Scientist: The target is a YARHG domain-containing protein from Bacillota, possibly a single domain of it: MTIEYVLPNSSNEEISESDLENLSEWEVRIARNEIMARHGRKFNDESLQEYFDNCSWYSGTVDPEEFDKDYENNLNELEKKNIVTIKNYEKEKGYN

The starting nanobody, numbered sequentially along its chain, is: EVQLVESGGGLVQAGGSLRLSCVASGITLSTPFTAWYRQPPGNERDWVATIFKELGFYADSVKGRFTVSRDNAKNTLYLQMNSLEPEDTATYYCWDSSNKIWGQGTLVTVSS

A model of the two together, with the target as the first chain:
């Protein structure tokens, strides 16, 4: 099994706070962004881009502005829900 | 038994340097989910640095001053801390999220 996903099931299972509690601040940030990275989103943040460029599953094909213009159609409903869950967790922990 | 053991802490003057080590047993540190945290006196643990493959990722407060690295042959994670400041005073821990374990911590005290 490749250990290059922080939350391997975040596109097909609902994520809970317990899935996040043992992750570092960086890992939580990666967990949120890897949902979009699975769909080929590139990132303006150099550290995020460098991280995903080193993941064997990642292929950056979509500029972030183009992805974000069509956000609602680029992600399924569960993915969007999970992104919100992780964002709320980041806010509660003071990460962002 | 899975174990993480930190060492290398001590008392150092501001502007000085220290290198911390975290030796793992019972697991291999080749995973992307090993990190350094620190807990200043009377405060919560704060994330410091994470290593992923050969890449280091850092909290803003330490970027440019701290470098994370590893030695696979020794199953050891390092934190090189340069240009130390009094606010870097904390107990430093390594954390492995895959096995959900903390090390015991090593105290770093930076005097002015």
């Amino acid at each position: 099994m490749t250990i290059e996903y922080v939350l391997p099931n975040s596109s097909n299972e609902e994520i809970s706070e317990s899935d996040l509690e043992n992750l570092s601040e960086w890992e939580v940030r990666i967990a949120r962004n890897e949902i979009m990275a699975r769909h080929g989103r590139k990132f303006n943040d150099e550290s995020l881009q460098e991280y995903f460029d080193n993941c064997s599953w990642y292929s950056g094909t979509v500029d972030p502005e183009e992805f974000d213009k069509d956000y609602e159609n680029n992600l399924n409903e569960l993915e969007k829900k999970n992104i919100v869950t992780i964002k709320n967790y980041e806010k509660e922990k003071g990460y962002n | 038994e899975v174990q993480l053991v930190e060492s290398g802490g001590g008392l150092v003057q501001a502007g000085g340097s220290l290198r911390l080590s975290c030796v793992a047993s019972g697991i291999t540190l080749s995973t992307p989910f090993t990190a350094w945290y620190r807990q200043p006196p009377g405060n919560e643990r704060d994330w410091v640095a994470t290593i992923f493959k050969e890449l280091g990722f850092y909290a803003d407060s330490v970027k440019g001053r701290f470098t994370v690295s590893r030695d696979n042959a020794k199953n050891t994670l390092y934190l090189q801390m340069n240009s130390l400041e009094p606010e870097d005073t904390a107990t430093y821990y390594c954390w492995d999220s895959s096995n959900k374990i903390w090390g015991q911590g090593t105290l770093v005290t930076v005097s002015s």

Colleague: All structures and binding outcomes here come from computed models, not measurements.

Scientist: What does the first trial, A35->P in the binder's CDR1 with F57->H in CDR2, do?

Colleague: Predicted binding is much weaker. Binder A35 has no steady contact, while F57 rests against target W26, S47 and Y51. The variant cannot be placed reliably. Histidine may suit that aromatic patch poorly, or proline may distort the backbone.

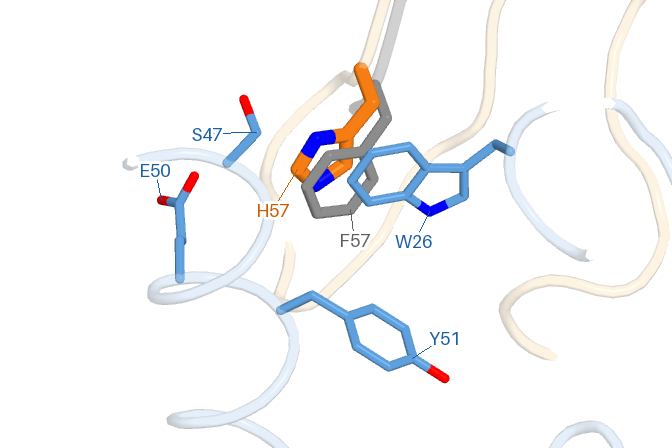
F57->H overlaid on the earlier pose near target W26, S47, E50 and Y51, with the old side chain gray, the new orange and target residues blue. Here and below, any dashes link polar atoms that lie close in one sampled model; the text goes by what most predictions agree on, which may be fewer bonds.

Scientist: And F57->Y with S97->N in CDR3?

Colleague: The pair is computed to be highly unfavorable. Tyrosine adds a hydroxyl to the ring beside target W26 and Y51, and asparagine replaces a serine that hydrogen-bonds to target E27. With no trustworthy pose, the cause stays open.

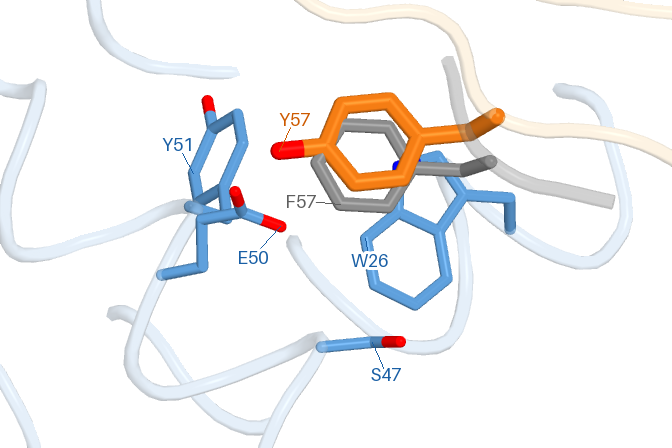
F57->Y beside target W26, S47, E50 and Y51.

Scientist: How about F33->Y in CDR1 with F57->L?

Colleague: Again, predicted binding is far weaker. Binder F33 touches target V6 and E27, where a hydroxyl might not fit, and leucine removes the flat ring at 57. The new contacts are uncertain.

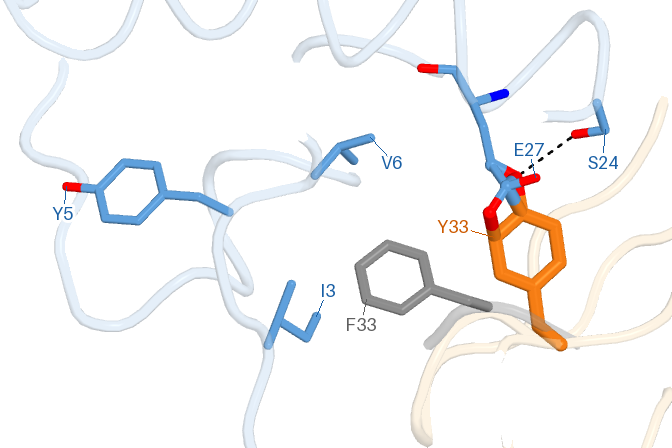
F33->Y among target I3, Y5, V6, S24 and E27.

Scientist: What about T50->D in CDR2 and K100->N in CDR3?

Colleague: Predicted binding is much stronger, making this the best design so far. Binder D50 keeps threonine's contact with target W26 and adds a hydrogen bond to S24, despite the like charge of nearby E27. Binder N100 touches target N22, as lysine does. Binder W95 trades its hydrogen bond to target N22's backbone for contact with L23 and S24. The S24 bond plausibly helps, but neither mutation is isolated.

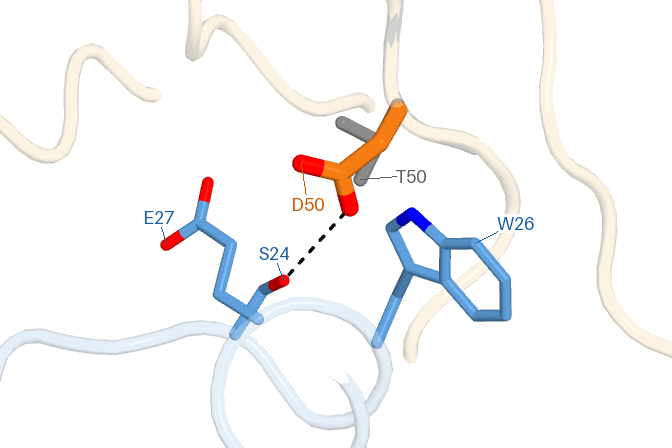
T50->D with target S24, W26 and E27.

Scientist: Building on that, what do K53->G and L55->N in CDR2 give?

Colleague: They are computed to be very unfavorable. Binder K53 forms a salt bridge with target E4 and a hydrogen bond to N54's backbone, while L55 leans on target E50 and N54. No dependable pose emerges, perhaps because glycine has no side chain to pair with E4.

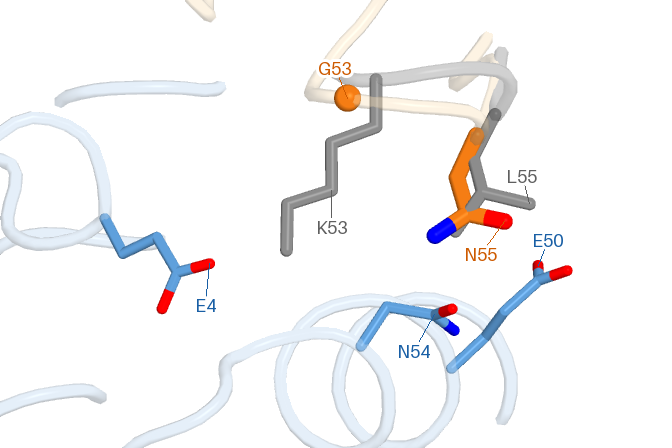
K53->G and L55->N overlaid on the earlier pose near target E4, E50 and N54.

Scientist: Suppose we combine F33->I and F57->L?

Colleague: Predicted binding becomes far weaker. Binder F33 now reaches target Y51 as well as V6 and E27, so both rings touching Y51 go at once. Smaller, branched side chains may fill that space poorly, though the placement is too uncertain to tell.

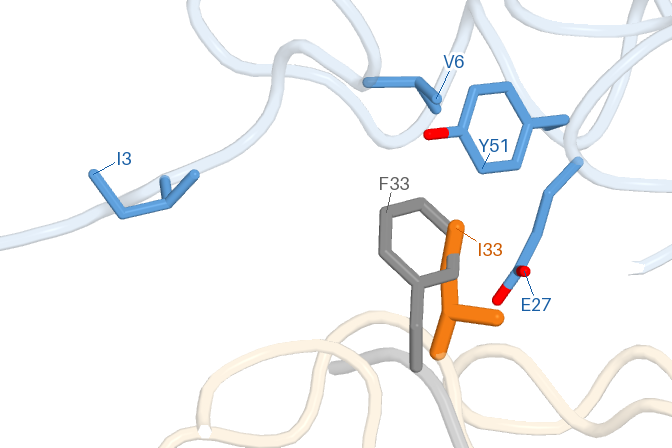
F33->I near target I3, V6, E27 and Y51.

Scientist: What happens with D50->Y and F57->A?

Colleague: That is computed to be strongly unfavorable, and the pose is unresolved. Both binder positions adjoin target W26. A bulky ring replaces the aspartate bonded to target S24, while alanine removes most of the side chain at 57. Either crowding or a gap could be responsible.

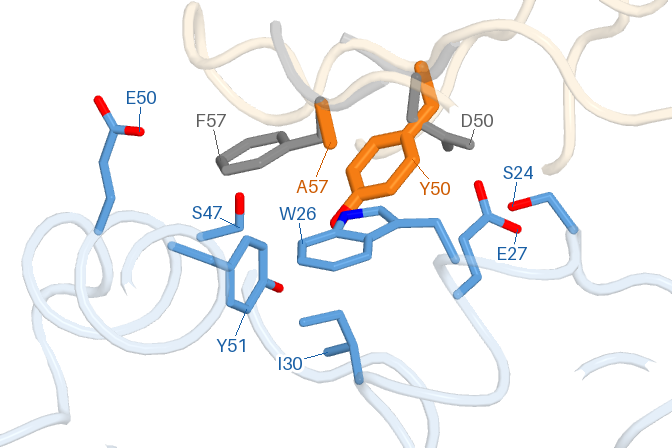
D50->Y and F57->A overlaid on the earlier pose near target S24, W26, E27 and Y51.

Scientist: And L55->F with S97->D?

Colleague: Much weaker binding is predicted, without a reliable pose. Binder S97 only grazes target N22 and E27 here, but aspartate could repel E27. Phenylalanine may also be too large for leucine's place against target E50 and N54.

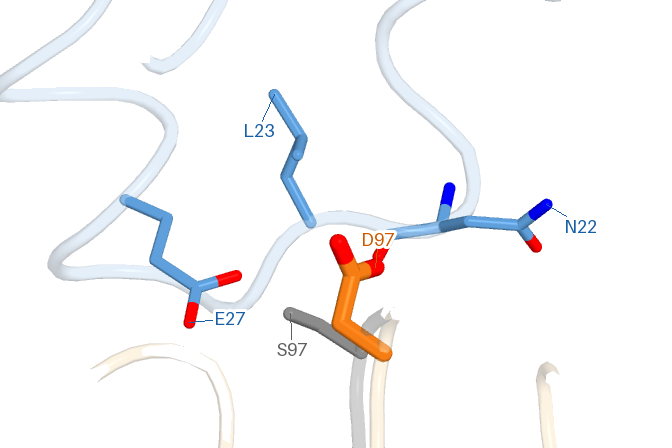
S97->D overlaid on the earlier pose near target N22, L23 and E27.

Scientist: How does F57->Y fare alongside N100->R?

Colleague: Predicted binding is considerably weaker. Binder Y57 keeps target W26 and Y51 but loses S47, and R100 still touches target N22. Binder W95 lets go of target L23 and S24, regaining its bond to N22's backbone. These modest shifts hardly explain so large a drop.

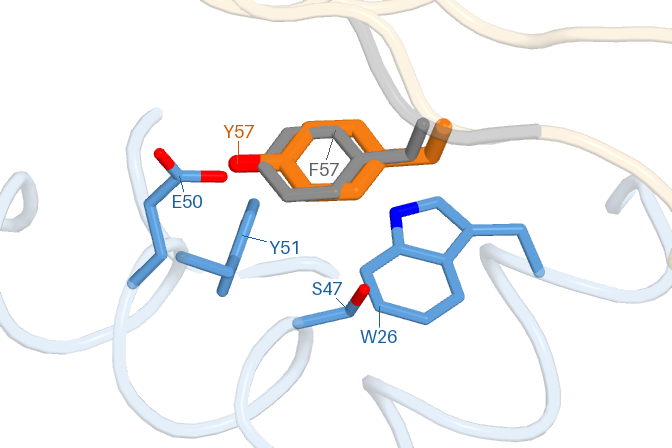
F57->Y against target W26, S47, E50 and Y51.

Scientist: What of D50->T with F52->Y, both in CDR2?

Colleague: Together they are computed to be highly unfavorable. Position 50 reverts to the threonine that shows no bond to target S24 in the starting design. Binder F52 nestles against target Y51, N54 and C55, where a hydroxyl may lack room. The model gives no firm placement.

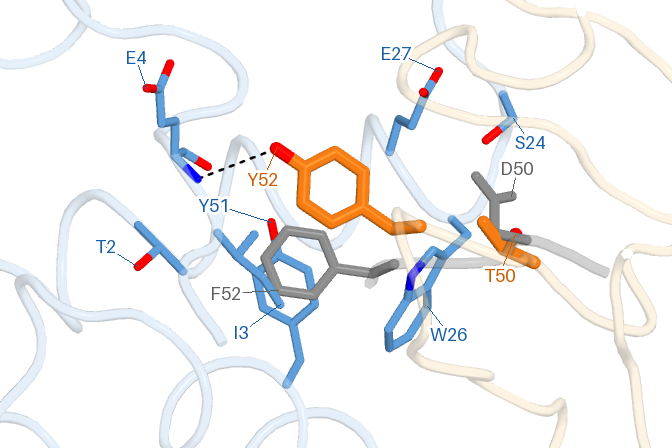
F52->Y and D50->T near target E4, S24, W26, E27 and Y51.

Scientist: And F33->A with S97->N?

Colleague: Predicted binding is essentially unchanged, so the best design so far stays. Binder A33 gives up the ring's packing with target V6, E27 and Y51, but its backbone hydrogen-bonds to E27. Binder N97 goes from glancing contact to hydrogen bonds with target E27 and N22's backbone, and binder P32 now reaches E27. Polar gains may offset the lost packing.

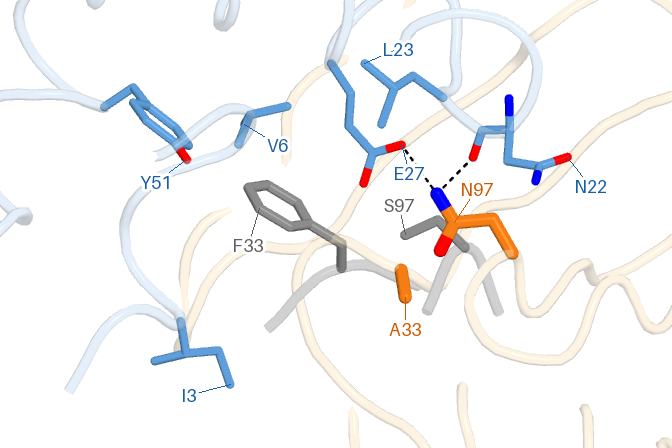
F33->A and S97->N among target I3, V6, N22, L23, E27 and Y51.

Scientist: What does P32->A in CDR1 do with F33->Y?

Colleague: It makes predicted binding far weaker, with no credible pose. Binder P32 touches target I3, and alanine offers less surface and rigidity. Both trials with Y33 fare poorly, hinting that its hydroxyl is unwelcome, though each includes another mutation.

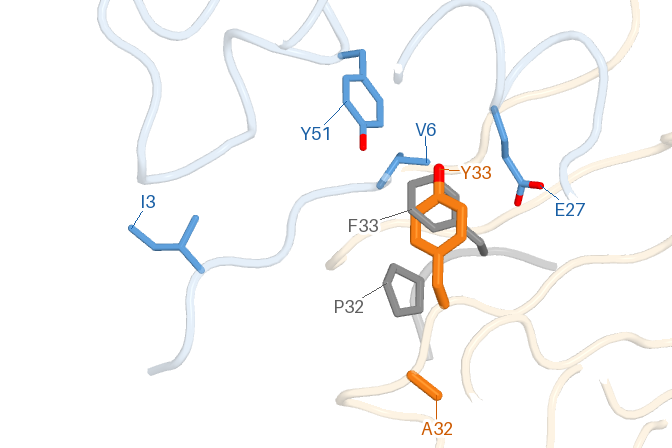
F33->Y and P32->A near target I3, V6, E27 and Y51.

Scientist: How about P32->V with F57->M?

Colleague: This is computed to be very unfavorable. Valine alters the residue touching target I3, and flexible methionine may be a poor substitute for a ring against target W26 and Y51. The variant's contacts cannot be established.

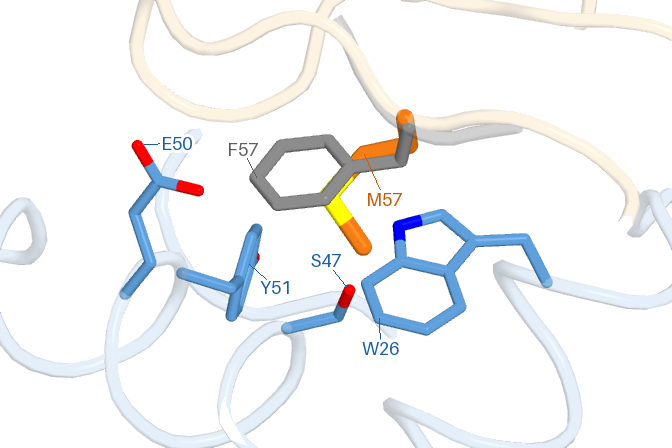
F57->M overlaid on the earlier pose near target W26, S47, E50 and Y51.

Scientist: And P32->V with W95->S in CDR3?

Colleague: Predicted binding is stronger, and this becomes the best design so far. Binder V32 only brushes target I3, and S95 drops tryptophan's contacts with target N22, L23 and S24. However, binder T31, F33 and W47 gain contact with target M1, Y5 and S24, respectively. Removing bulk may let the binder settle differently. Valine's acceptability here also casts suspicion on M57 in the previous trial.

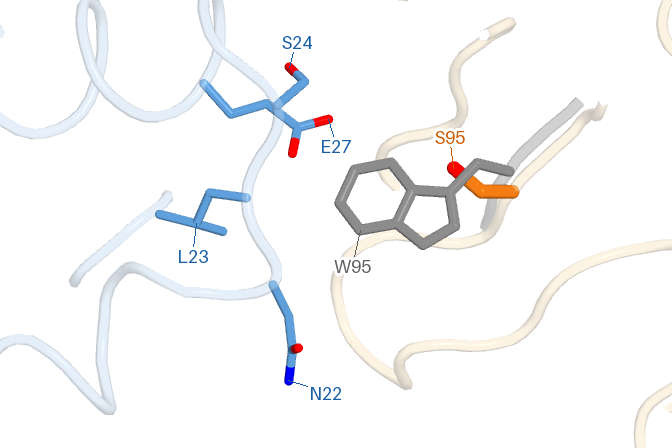
W95->S beside target N22, L23, S24 and E27.

Scientist: From there, what do F33->L and D50->N bring?

Colleague: They are computed to be favorable, so both carry forward. Binder N50 keeps the hydrogen bond to target S24 and adds one to E27, plausibly because a neutral amide can donate a bond where aspartate faces repulsion. Binder L33 retains target I3, V6 and E27 but loses Y5 and Y51. Elsewhere, binder K53 gains target T2 and binder S97 gains L23, while binder T31 releases M1 and I3. The two mutations share the credit.

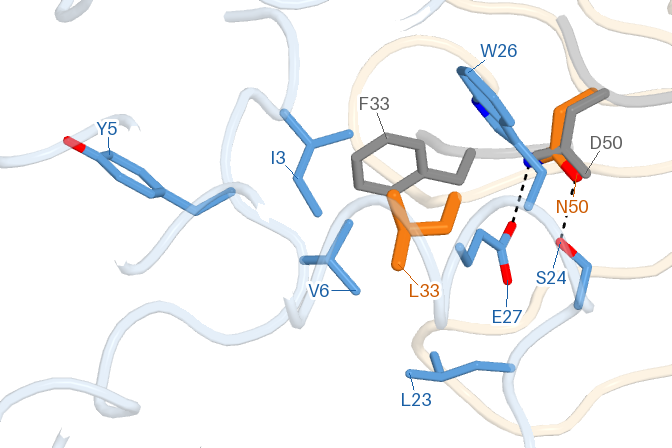
F33->L and D50->N among target I3, V6, S24, W26 and E27.

Scientist: What about F52->W and L55->D?

Colleague: Predicted binding is much weaker, and the pose is unreliable. Tryptophan may overfill the space binder F52 occupies by target E4, Y51, N54 and C55. Aspartate would replace leucine's nonpolar contact with a negative charge beside target E50.

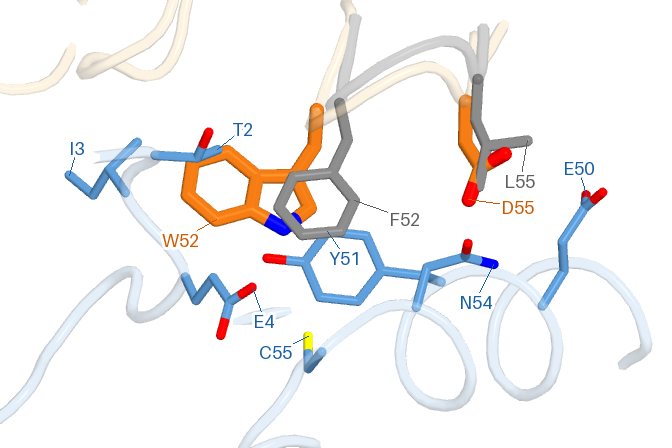
F52->W and L55->D overlaid on the earlier pose near target E4, E50, Y51, N54 and C55.

Scientist: And A35->F with S97->D?

Colleague: The combination is computed to be strongly unfavorable, with no settled placement. Binder A35 lightly touches target S24 and E27, so a ring could clash. Binder S97 now hydrogen-bonds to target E27 and N22's backbone, a donor role that charged aspartate cannot fill.

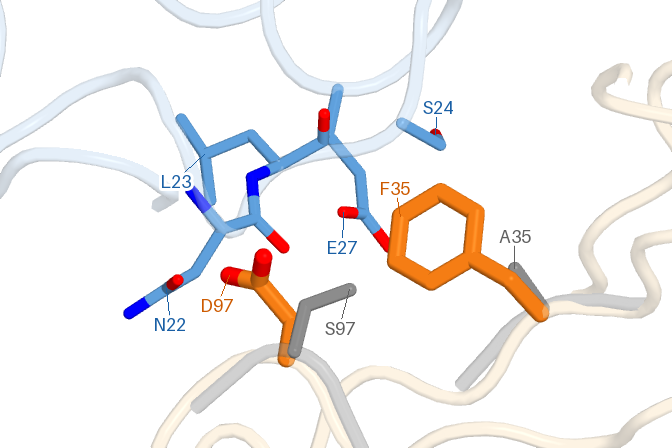
S97->D and A35->F overlaid on the earlier pose near target N22, L23, S24 and E27.

Scientist: What do S30->L in CDR1 and N100->R do?

Colleague: They leave predicted binding far weaker. Position 30 loses its backbone hydrogen bond to target I3, and binder L33 loses target I3, V6 and E27. Binder R100 only skims target N22, which binder N99 now touches and hydrogen-bonds. CDR1 seems to pull away, though either mutation could cause that.

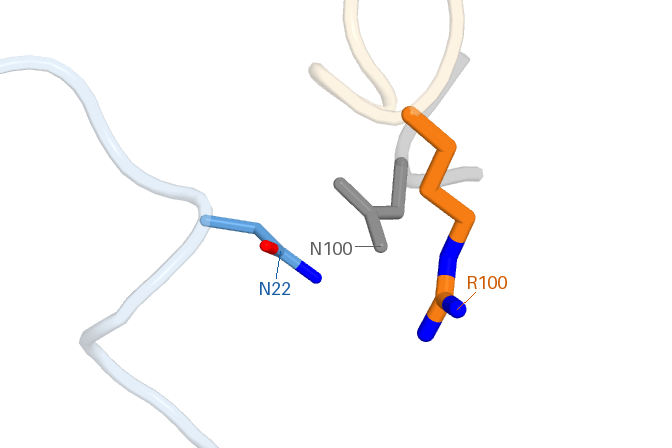
N100->R beside target N22.

Scientist: Which design is best overall?

Colleague: The one carrying P32->V, F33->L, T50->N, W95->S and K100->N. Its interface is confidently modelled, and predicted binding is much stronger than at the start: EVQLVESGGGLVQAGGSLRLSCVASGITLSTVLTAWYRQPPGNERDWVANIFKELGFYADSVKGRFTVSRDNAKNTLYLQMNSLEPEDTATYYCSDSSNNIWGQGTLVTVSS

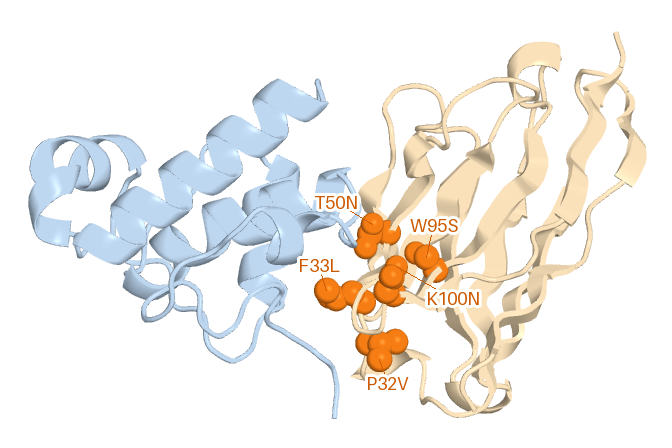
The final complex, with target pale blue, binder pale orange and side chains differing from the start as orange spheres.

Scientist: So what does this target want from a binder?

Colleague: The predictions favor phenylalanines at binder 52 and 57 around target Y51 and W26, leucine at 55 against target E50 and N54, and lysine at 53 pairing with target E4. Near target E27, they favor neutral hydrogen-bond donors, N50 and S97. Binder L33 covers target I3 and V6, S30 bonds to I3's backbone, and N100 meets N22. Framework Y37 and W47, never varied, hold the region around target S24, while binder 95 can be small.

They disfavor replacing F57, enlarging F52, aspartate at 55 or 97, tyrosine at 33, proline or bulk at 35, and arginine at 100. Since every trial pairs two mutations, each single-position preference remains an inference.